Biochemist: The target is a bacterial DNA-binding protein, and the binder is a nanobody. Numbering is sequential along each chain.

Target sequence: MYMLNAFSANMLAEFPVSVRFTEISATTMAELAQESVSAVGHADTAALFSTILGVKVPCNRVSVTLKSGENALLGQYSGPRLPEGATTLPEGASIKWVLVNVF

Starting binder sequence: QVQLQESGGGLVQAGGSLRLSCAGSGRTSSIYEMAWFRQAPGKEREFVSSIILAVGYTVYRDSVKGRFTIARDNAANAVYLQMNSLKPEDTAVYYCAAFARSGDDTYWGQGTQVTVSS

Modelled complex:
């Protein structure tokens, strides 16, 4: 199961497909993330996710393909560009923690 | 490396119940999720339910939510699908699947027939 910092339809193996996005708590995300493999491709974003969730989320640039029955974890950052070396949320920033289910 | 064996299928009248079992053997330590799929005659295989083994998080297709319950047995390397309030549209071959933590490895059982008569 991958940890993502962005979702794209290019990640879906076959069409037609149904995808459910469910916002979950940081606590639930941290539990699920213990069994994940990082696909977070930016070091600052990976460090930020690691700090907020209290779990290791390394920077790892990989291609992700999702097929029916698979899940992904998504952290959707919104806010100003992350400062170099940032490990905390900038003022005015937020993260939505999202579970992705592929049907 | 991983072998899956389904059991518990059969013939049941509408409104009835069945409990499917899937036993895993072999190199199961890399498996993070187990799932049930089904395939009716002339249709494509479709997702039914899954469970993330370490945390017990469950997913259901909408049409079975509230009627079907997936559960795991940590000691037995097994998952179960309790199917209640069965409908003729639930008639299919039910397959167990297992997903590795990374890579494209998906393991499948041979399937068990479920037939729901009206």
């Amino acid at each position: 199961m991958y940890m993502l910092n962005a979702f794209s339809a290019n990640m879906l193996a076959e069409f037609p497909v149904s995808v459910r996005f469910t916002e979950i708590s940081a606590t639930t995300m941290a539990e699920l993330a213990q069994e994940s493999v990082s696909a977070v491709g930016h070091a600052d974003t990976a460090a930020l996710f690691s700090t907020i969730l209290g779990v290791k989320v390394p920077c790892n640039r990989v291609s992700v393909t999702l097929k029916s029955g698979e899940n992904a974890l998504l952290g959707q950052y919104s806010g100003p560009r992350l400062p170099e070396g940032a490990t905390t949320l900038p003022e005015g920033a937020s993260i939505k923690w999202v579970l992705v289910n592929v049907f | 490396q991983v072998q899956l064996q389904e059991s518990g299928g059969g013939l049941v009248q509408a409104g009835g119940s069945l409990r499917l079992s899937c036993a895993g053997s072999g190199r199961t330590s890399s498996i993070y999720e187990m799932a049930w799929f089904r395939q009716a005659p002339g249709k494509e295989r479709e997702f039914v339910s899954s469970i993330i083994l370490a945390v017990g998080y469950t997913v259901y297709r909408d049409s079975v939510k509230g009627r079907f319950t997936i559960a795991r047995d940590n000691a037995a390397n097994a998952v179960y699908l309790q199917m209640n309030s069965l409908k003729p549209e639930d008639t299919a071959v039910y397959y167990c699947a297992a997903f590795a933590r990374s890579g494209d490895d998906t393991y499948w059982g041979q399937g068990t027939q479920v037939t729901v008569s009206s």

Structures and binding effects here are all computed from models, not measured, so read each outcome as a prediction. Trial 1 makes E33→D + S50→R, in CDR1 and CDR2. Would that pair leave the binder binding the target any differently from the starting design?

Structural biologist: Yes, far more weakly, by prediction. The contacts don't explain it: neither E33 nor S50 steadily touches the target beforehand, and the variant has no reliable modelled placement to inspect. Neither change can be singled out, and the starting design remains the current lead.

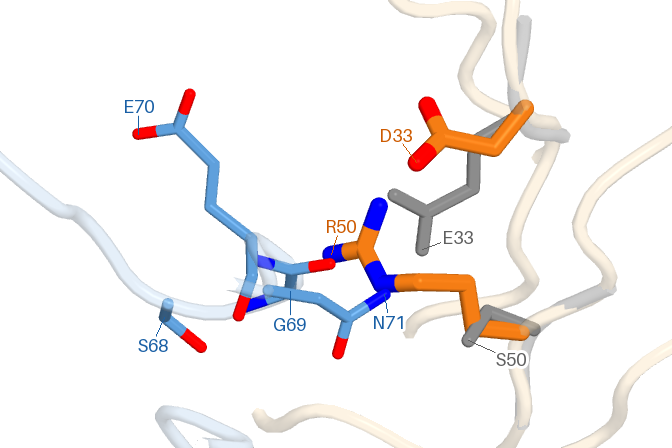
E33→D + S50→R laid onto the earlier design's pose, near target S68, G69, E70 and N71, with old side chains gray, new ones orange and target residues blue. Here and below, any dashes link polar atoms that lie close in one sampled model; the description keeps to bonds found in a majority of the models.

Biochemist: Trial 2 takes F99→R + G103→R, both in CDR3. Is it an upgrade?

Structural biologist: Yes, a predicted upgrade. F99 and G103 have no steady contact with the target. In the new model, R99 hydrogen-bonds to the backbone of target G69 and lies against target E70, while R103 rests on target Y2 and forms a salt bridge with E70. The likely reason is charge: positive side chains suit a surface that presents a glutamate. The whole pose also shifts, and binder Y32 gains a hydrogen bond to the backbone of target M1, so the credit is shared. Both arginines carry forward.

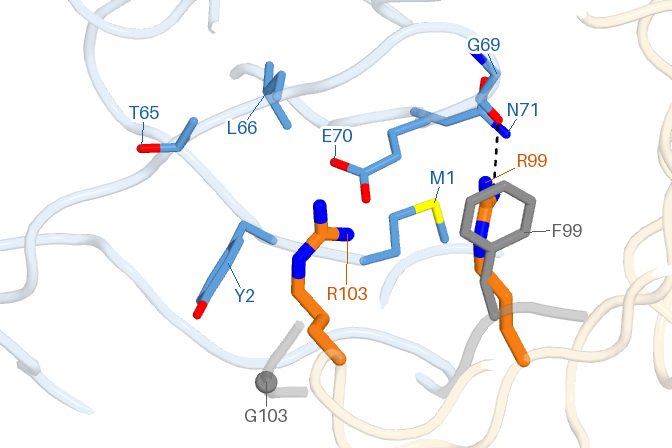
F99→R + G103→R, with target M1, Y2, T65, L66, G69, E70 and N71.

Biochemist: Trial 3 is I52→W in CDR2 + R103→Y in CDR3. Describe the binding consequence.

Structural biologist: Decline, as predicted. W52 actually reaches more of the target: I52 touches M1, whereas W52 also covers L32, N71 and L99. Y103 keeps its contact with target Y2 but loses the salt bridge with E70. That lost charge pairing may outweigh the added surface, though the trial doesn't separate the two changes. I52 and R103 stay.

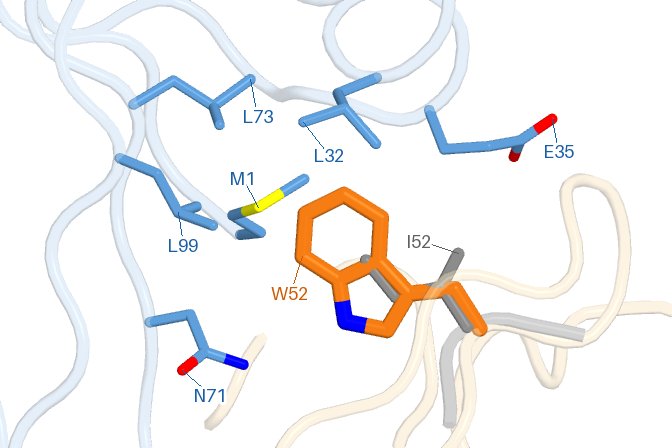
I52→W, with target M1, L32, E35, N71, L73 and L99.

Biochemist: Trial 4 is a single CDR3 change, R101→V. Does the binder bind any differently from the current lead?

Structural biologist: Yes, far more weakly, the models predict. R101 makes only light contact with target E35 and V37, so the size of the drop is surprising. Valine does remove a positive charge near a glutamate, which may contribute. With no trustworthy pose for the variant, its own contacts are unknown. R101 stays.

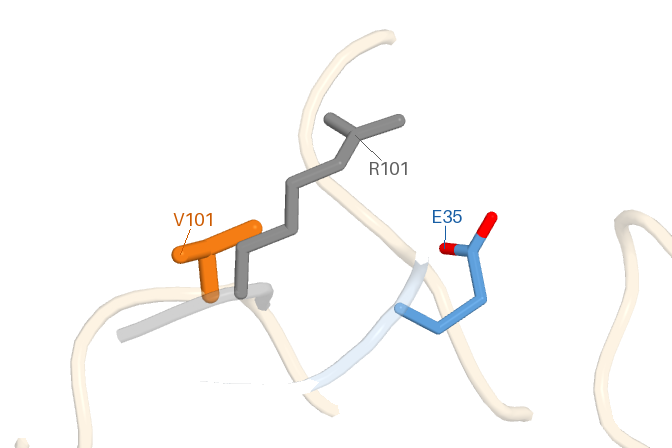
R101→V laid onto the earlier design's pose, with target E35.

Biochemist: Trial 5 pairs Y32→K in CDR1 with V59→E in CDR2. Is that an upgrade?

Structural biologist: No, a large downgrade by prediction. In the current lead, Y32 rests on target M1 and hydrogen-bonds to its backbone, and V59 sits against target N101 and F103. Glutamate puts a negative charge where a nonpolar side chain had met F103, a plausible cost. Still, the changes came together and the variant's position is unresolved, so Y32→K may share the blame. Neither is kept.

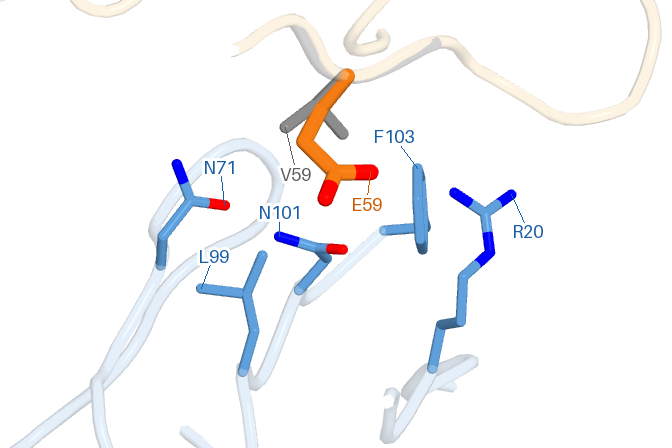
V59→E laid onto the earlier design's pose, with target R20, N71, L99, N101 and F103.

Biochemist: Trial 6 stays in CDR2 with I52→Y + Y57→V. A verdict on the consequence?

Structural biologist: Decline, and a steep one in the predictions. Before the change, I52 touches target M1, and Y57 lies against target L32 and L99. The new side chains can't be placed with confidence, and the old contacts alone don't show why the loss is so large. The current lead is unchanged.

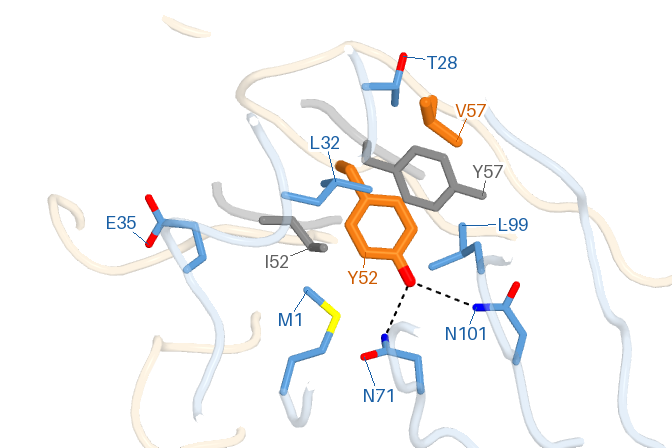
I52→Y + Y57→V, with target M1, T28, L32, E35, N71, L99 and N101.

Biochemist: Trial 7 combines Y57→F + V59→L in CDR2 with R101→K in CDR3. Would the binder bind differently from the current lead?

Structural biologist: Yes, far more weakly, according to the prediction. These are conservative swaps: F57 stays aromatic, L59 stays nonpolar and K101 stays positive. The positions touch target L32 and L99, then N101 and F103, then, lightly, E35 and V37. Nothing in those contacts accounts for so large a drop, and no dependable pose exists to help. All three changes are dropped.

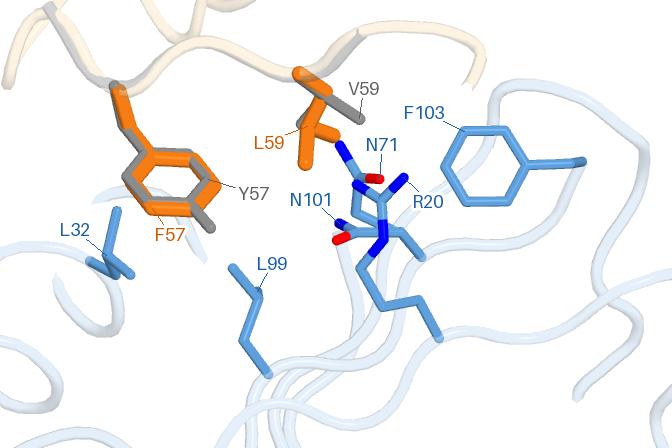
Y57→F + V59→L laid onto the earlier design's pose, with target R20, L32, N71, L99, N101 and F103.

Biochemist: Trial 8 brings R101→K back, now with Y32→R in CDR1. Is it an upgrade?

Structural biologist: Yes, a predicted upgrade. Y32 gives up its contacts with target M1, and R32 forms a salt bridge with target E35 instead. K101 now lies against target E35, S36 and V37, and its backbone hydrogen-bonds with the backbone of M1. Positive side chains gathering around E35 probably help, though the pair can't be split. Both changes join the current lead.

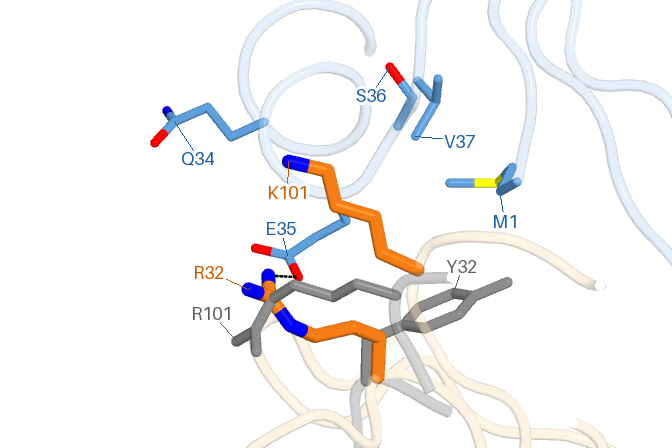
Y32→R + R101→K, with target M1, Q34, E35, S36 and V37.

Biochemist: Trial 9 tries V55→I + Y57→K, both in CDR2. In one word?

Structural biologist: Decline, predicted to be severe. V55 touches target E31, and Y57 sits against target L32 and L99. Lysine would bring a charge up to those leucines, which is a poor match and a possible cause. The variant's contacts can't be read reliably, and V55→I isn't tested alone. V55 and Y57 remain.

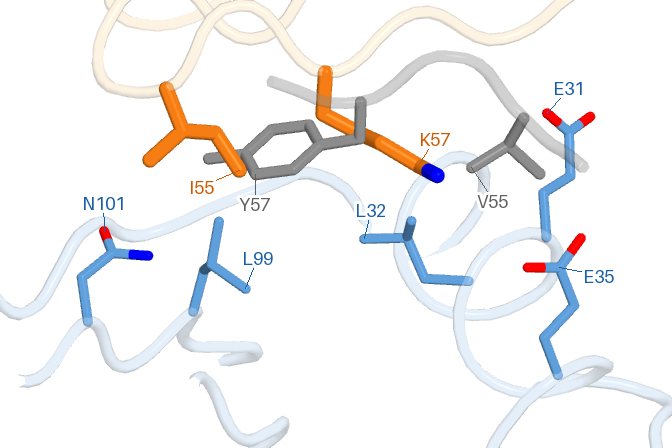
V55→I + Y57→K, with target E31, L32, E35, L99 and N101.

Biochemist: Trial 10 makes S50→G + A54→R in CDR2 and T106→E in CDR3. Does this bind differently from the current lead?

Structural biologist: Yes, more strongly, by prediction. A54 only rests on target E35. R54 forms a salt bridge with E35 and hydrogen bonds to target Q34 and to the backbone of target E31. E106 gains a salt bridge with target K67, but also sits near the like charge of E70. G50 gives up a faint touch on target N71, and K101 loses its backbone hydrogen bond with M1. The new charge pairs are the likeliest benefit, with no single change isolated. All three carry forward.

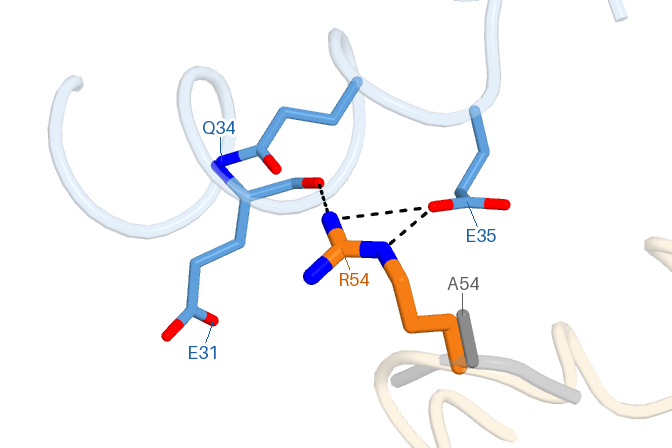
A54→R, with target E31, Q34 and E35.

Biochemist: Trial 11 is I52→V + Y57→P in CDR2, plus R103→N in CDR3. An upgrade?

Structural biologist: No, a large predicted downgrade. I52 touches target M1 and E35, Y57 touches L32 and L99, and R103 rests on target Y2. Asparagine is shorter than arginine and uncharged, so it may cover Y2 less well. That is only a partial guess, because three positions change at once and the variant has no convincing pose. None is kept.

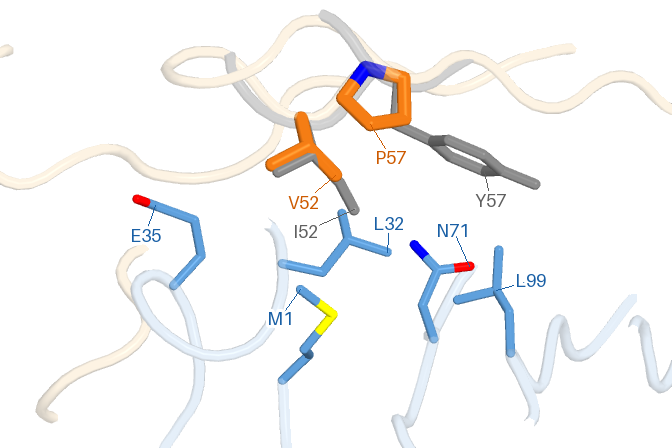
I52→V + Y57→P laid onto the earlier design's pose, with target M1, L32, E35, N71 and L99.

Biochemist: Trial 12 has V55→I + G56→D in CDR2 and S102→R in CDR3. One word?

Structural biologist: Improvement, in the predictions. V55 touches target E31, whereas I55 lies against target L32, a sensible meeting of nonpolar side chains. D56 and R102 make no steady contact, so their part is unclear. Elsewhere, I52 now reaches target N71 and L99, and R32 lies against E35. In exchange, binder F37 leaves target S68, and the backbone of binder Y60 loses a hydrogen bond to target R20. The current lead takes on all three changes.

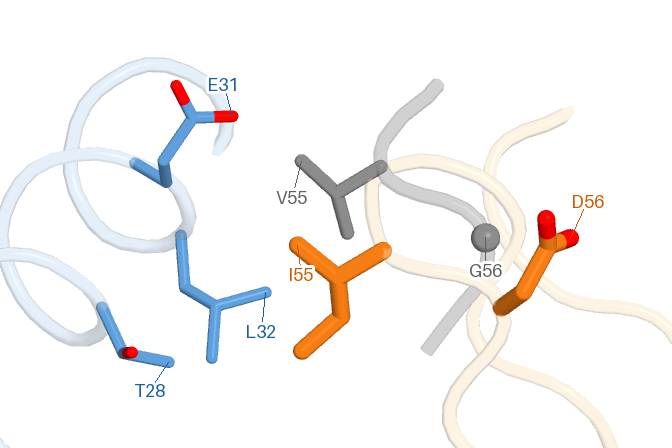
V55→I + G56→D, with target T28, E31 and L32.

Biochemist: Trial 13 changes only Y57→N in CDR2. Would the binder bind any differently?

Structural biologist: Yes, more strongly, the models predict, and here the change stands alone. Y57 lies against target L99. N57 keeps that contact and adds a hydrogen bond to target N101, so a small polar side chain probably suits this mixed spot. The surroundings adjust too: F47 now meets target S68, and the backbone of T58 hydrogen-bonds to target R20. Meanwhile, R54 loses its salt bridge with E35, and binder D62 loses one with R20. N57 is carried forward.

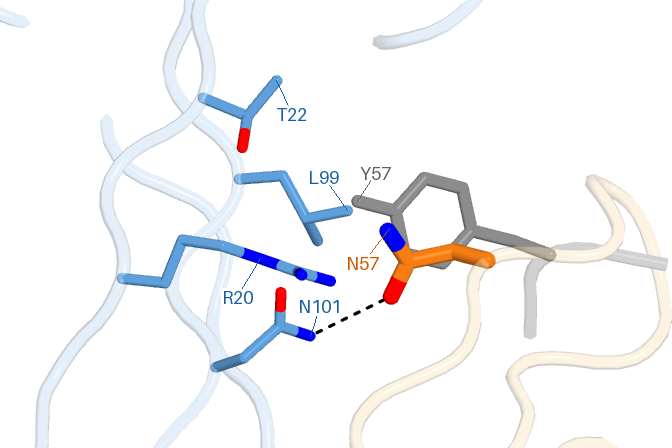
Y57→N, with target R20, T22, L99 and N101.

Biochemist: Trial 14 is R54→Y in CDR2 + R99→S in CDR3. Is it an upgrade?

Structural biologist: No, a predicted downgrade, and a large one. In the current lead, R54 pairs with target E31 and R99 with target E70, though R99 also sits near the like charge of K67. Tyrosine and serine are both neutral, so losing those salt bridges is a reasonable explanation. The model gives no firm position for the variant, and the two losses can't be weighed separately. Both arginines stay.

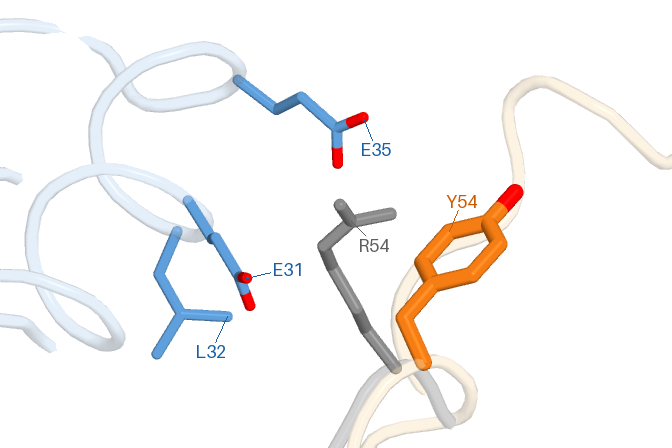
R54→Y laid onto the earlier design's pose, with target E31, L32 and E35.

Biochemist: Trial 15 puts N57→F in CDR2 with K101→R + R103→G in CDR3. A verdict on the effect?

Structural biologist: Decline, by prediction. F57 still touches L99 but loses the hydrogen bond to N101. R101 touches E35 only lightly, where K101 lies firmly against it. G103 has no side chain to replace R103's salt bridge with E70, its contact with Y2 or its hydrogen bond to the backbone of target T65. Those lost polar contacts probably matter, but the blame can't be divided. R54 does pair with E35 again, at the expense of E31. The current lead holds.

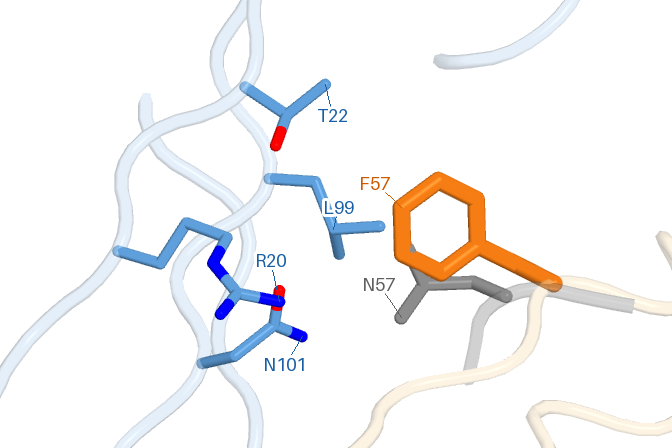
N57→F, with target R20, T22, L99 and N101.

Biochemist: Trial 16 is R32→K in CDR1 + N57→S in CDR2. Any different from the current lead?

Structural biologist: Yes, more weakly, as predicted. K32 keeps both the salt bridge and the packing against E35. S57 only grazes target R20, L99 and N101, without the hydrogen bond N57 makes to N101. The shorter serine is therefore the likelier weak point, although the trial doesn't isolate it. R32 and N57 stay.

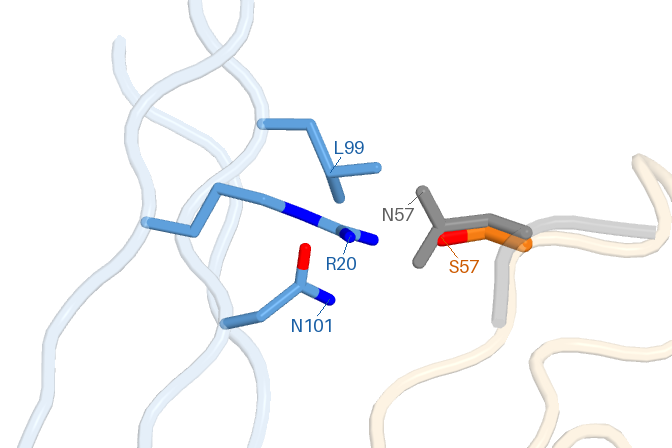
N57→S, with target R20, L99 and N101.

Biochemist: Which design is the overall best, then?

Structural biologist: The one from trial 13, predicted to bind far more strongly than the start. It carries Y32→R, S50→G, A54→R, V55→I, G56→D, Y57→N, F99→R, R101→K, S102→R, G103→R and T106→E.

Final binder sequence: QVQLQESGGGLVQAGGSLRLSCAGSGRTSSIREMAWFRQAPGKEREFVSGIILRIDNTVYRDSVKGRFTIARDNAANAVYLQMNSLKPEDTAVYYCAARAKRRDDEYWGQGTQVTVSS

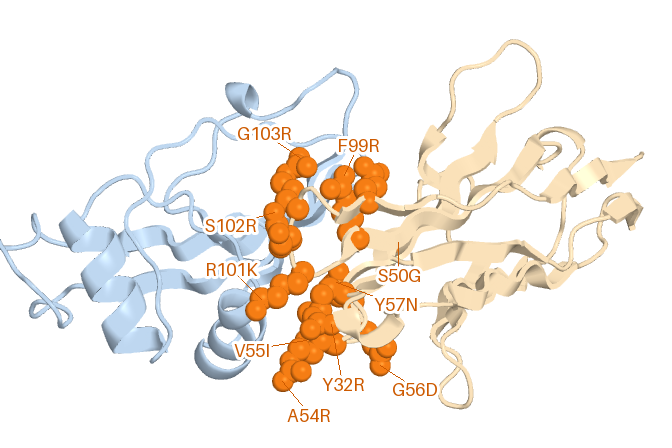
The whole final complex, with the target pale blue, the binder pale orange and the side chains that differ from the start as orange spheres.

Biochemist: So what does this target want from a binder?

Structural biologist: The predictions favor positive side chains facing its glutamates: R32 and K101 at E35, R54 at E31, and R99 and R103 at E70. R103 also covers Y2. Neutral replacements at 54, 99, 101 and 103 all accompany predicted losses, but only R101→V was tried alone. Charge isn't the whole story, since R101→K appears in both a losing and a winning combination.

Between those charges, the target favors nonpolar side chains of the right size: I52 by M1, N71 and L99, I55 by L32, and V59 by N101 and F103. Every replacement tried at 52 or 59 came in a losing combination, so keeping both is prudent, not proven. Position 57 has the clearest lesson: asparagine, touching L99 and hydrogen-bonding to N101, beats tyrosine on its own. Valine, phenylalanine, lysine, proline and serine there all appear in weaker combinations.

What to avoid, then, is giving up the positive charges near E31, E35 and E70, putting a negative charge at 59, or assuming that more contact means stronger binding. W52 touched more of the target, yet its combination was still predicted to be weaker.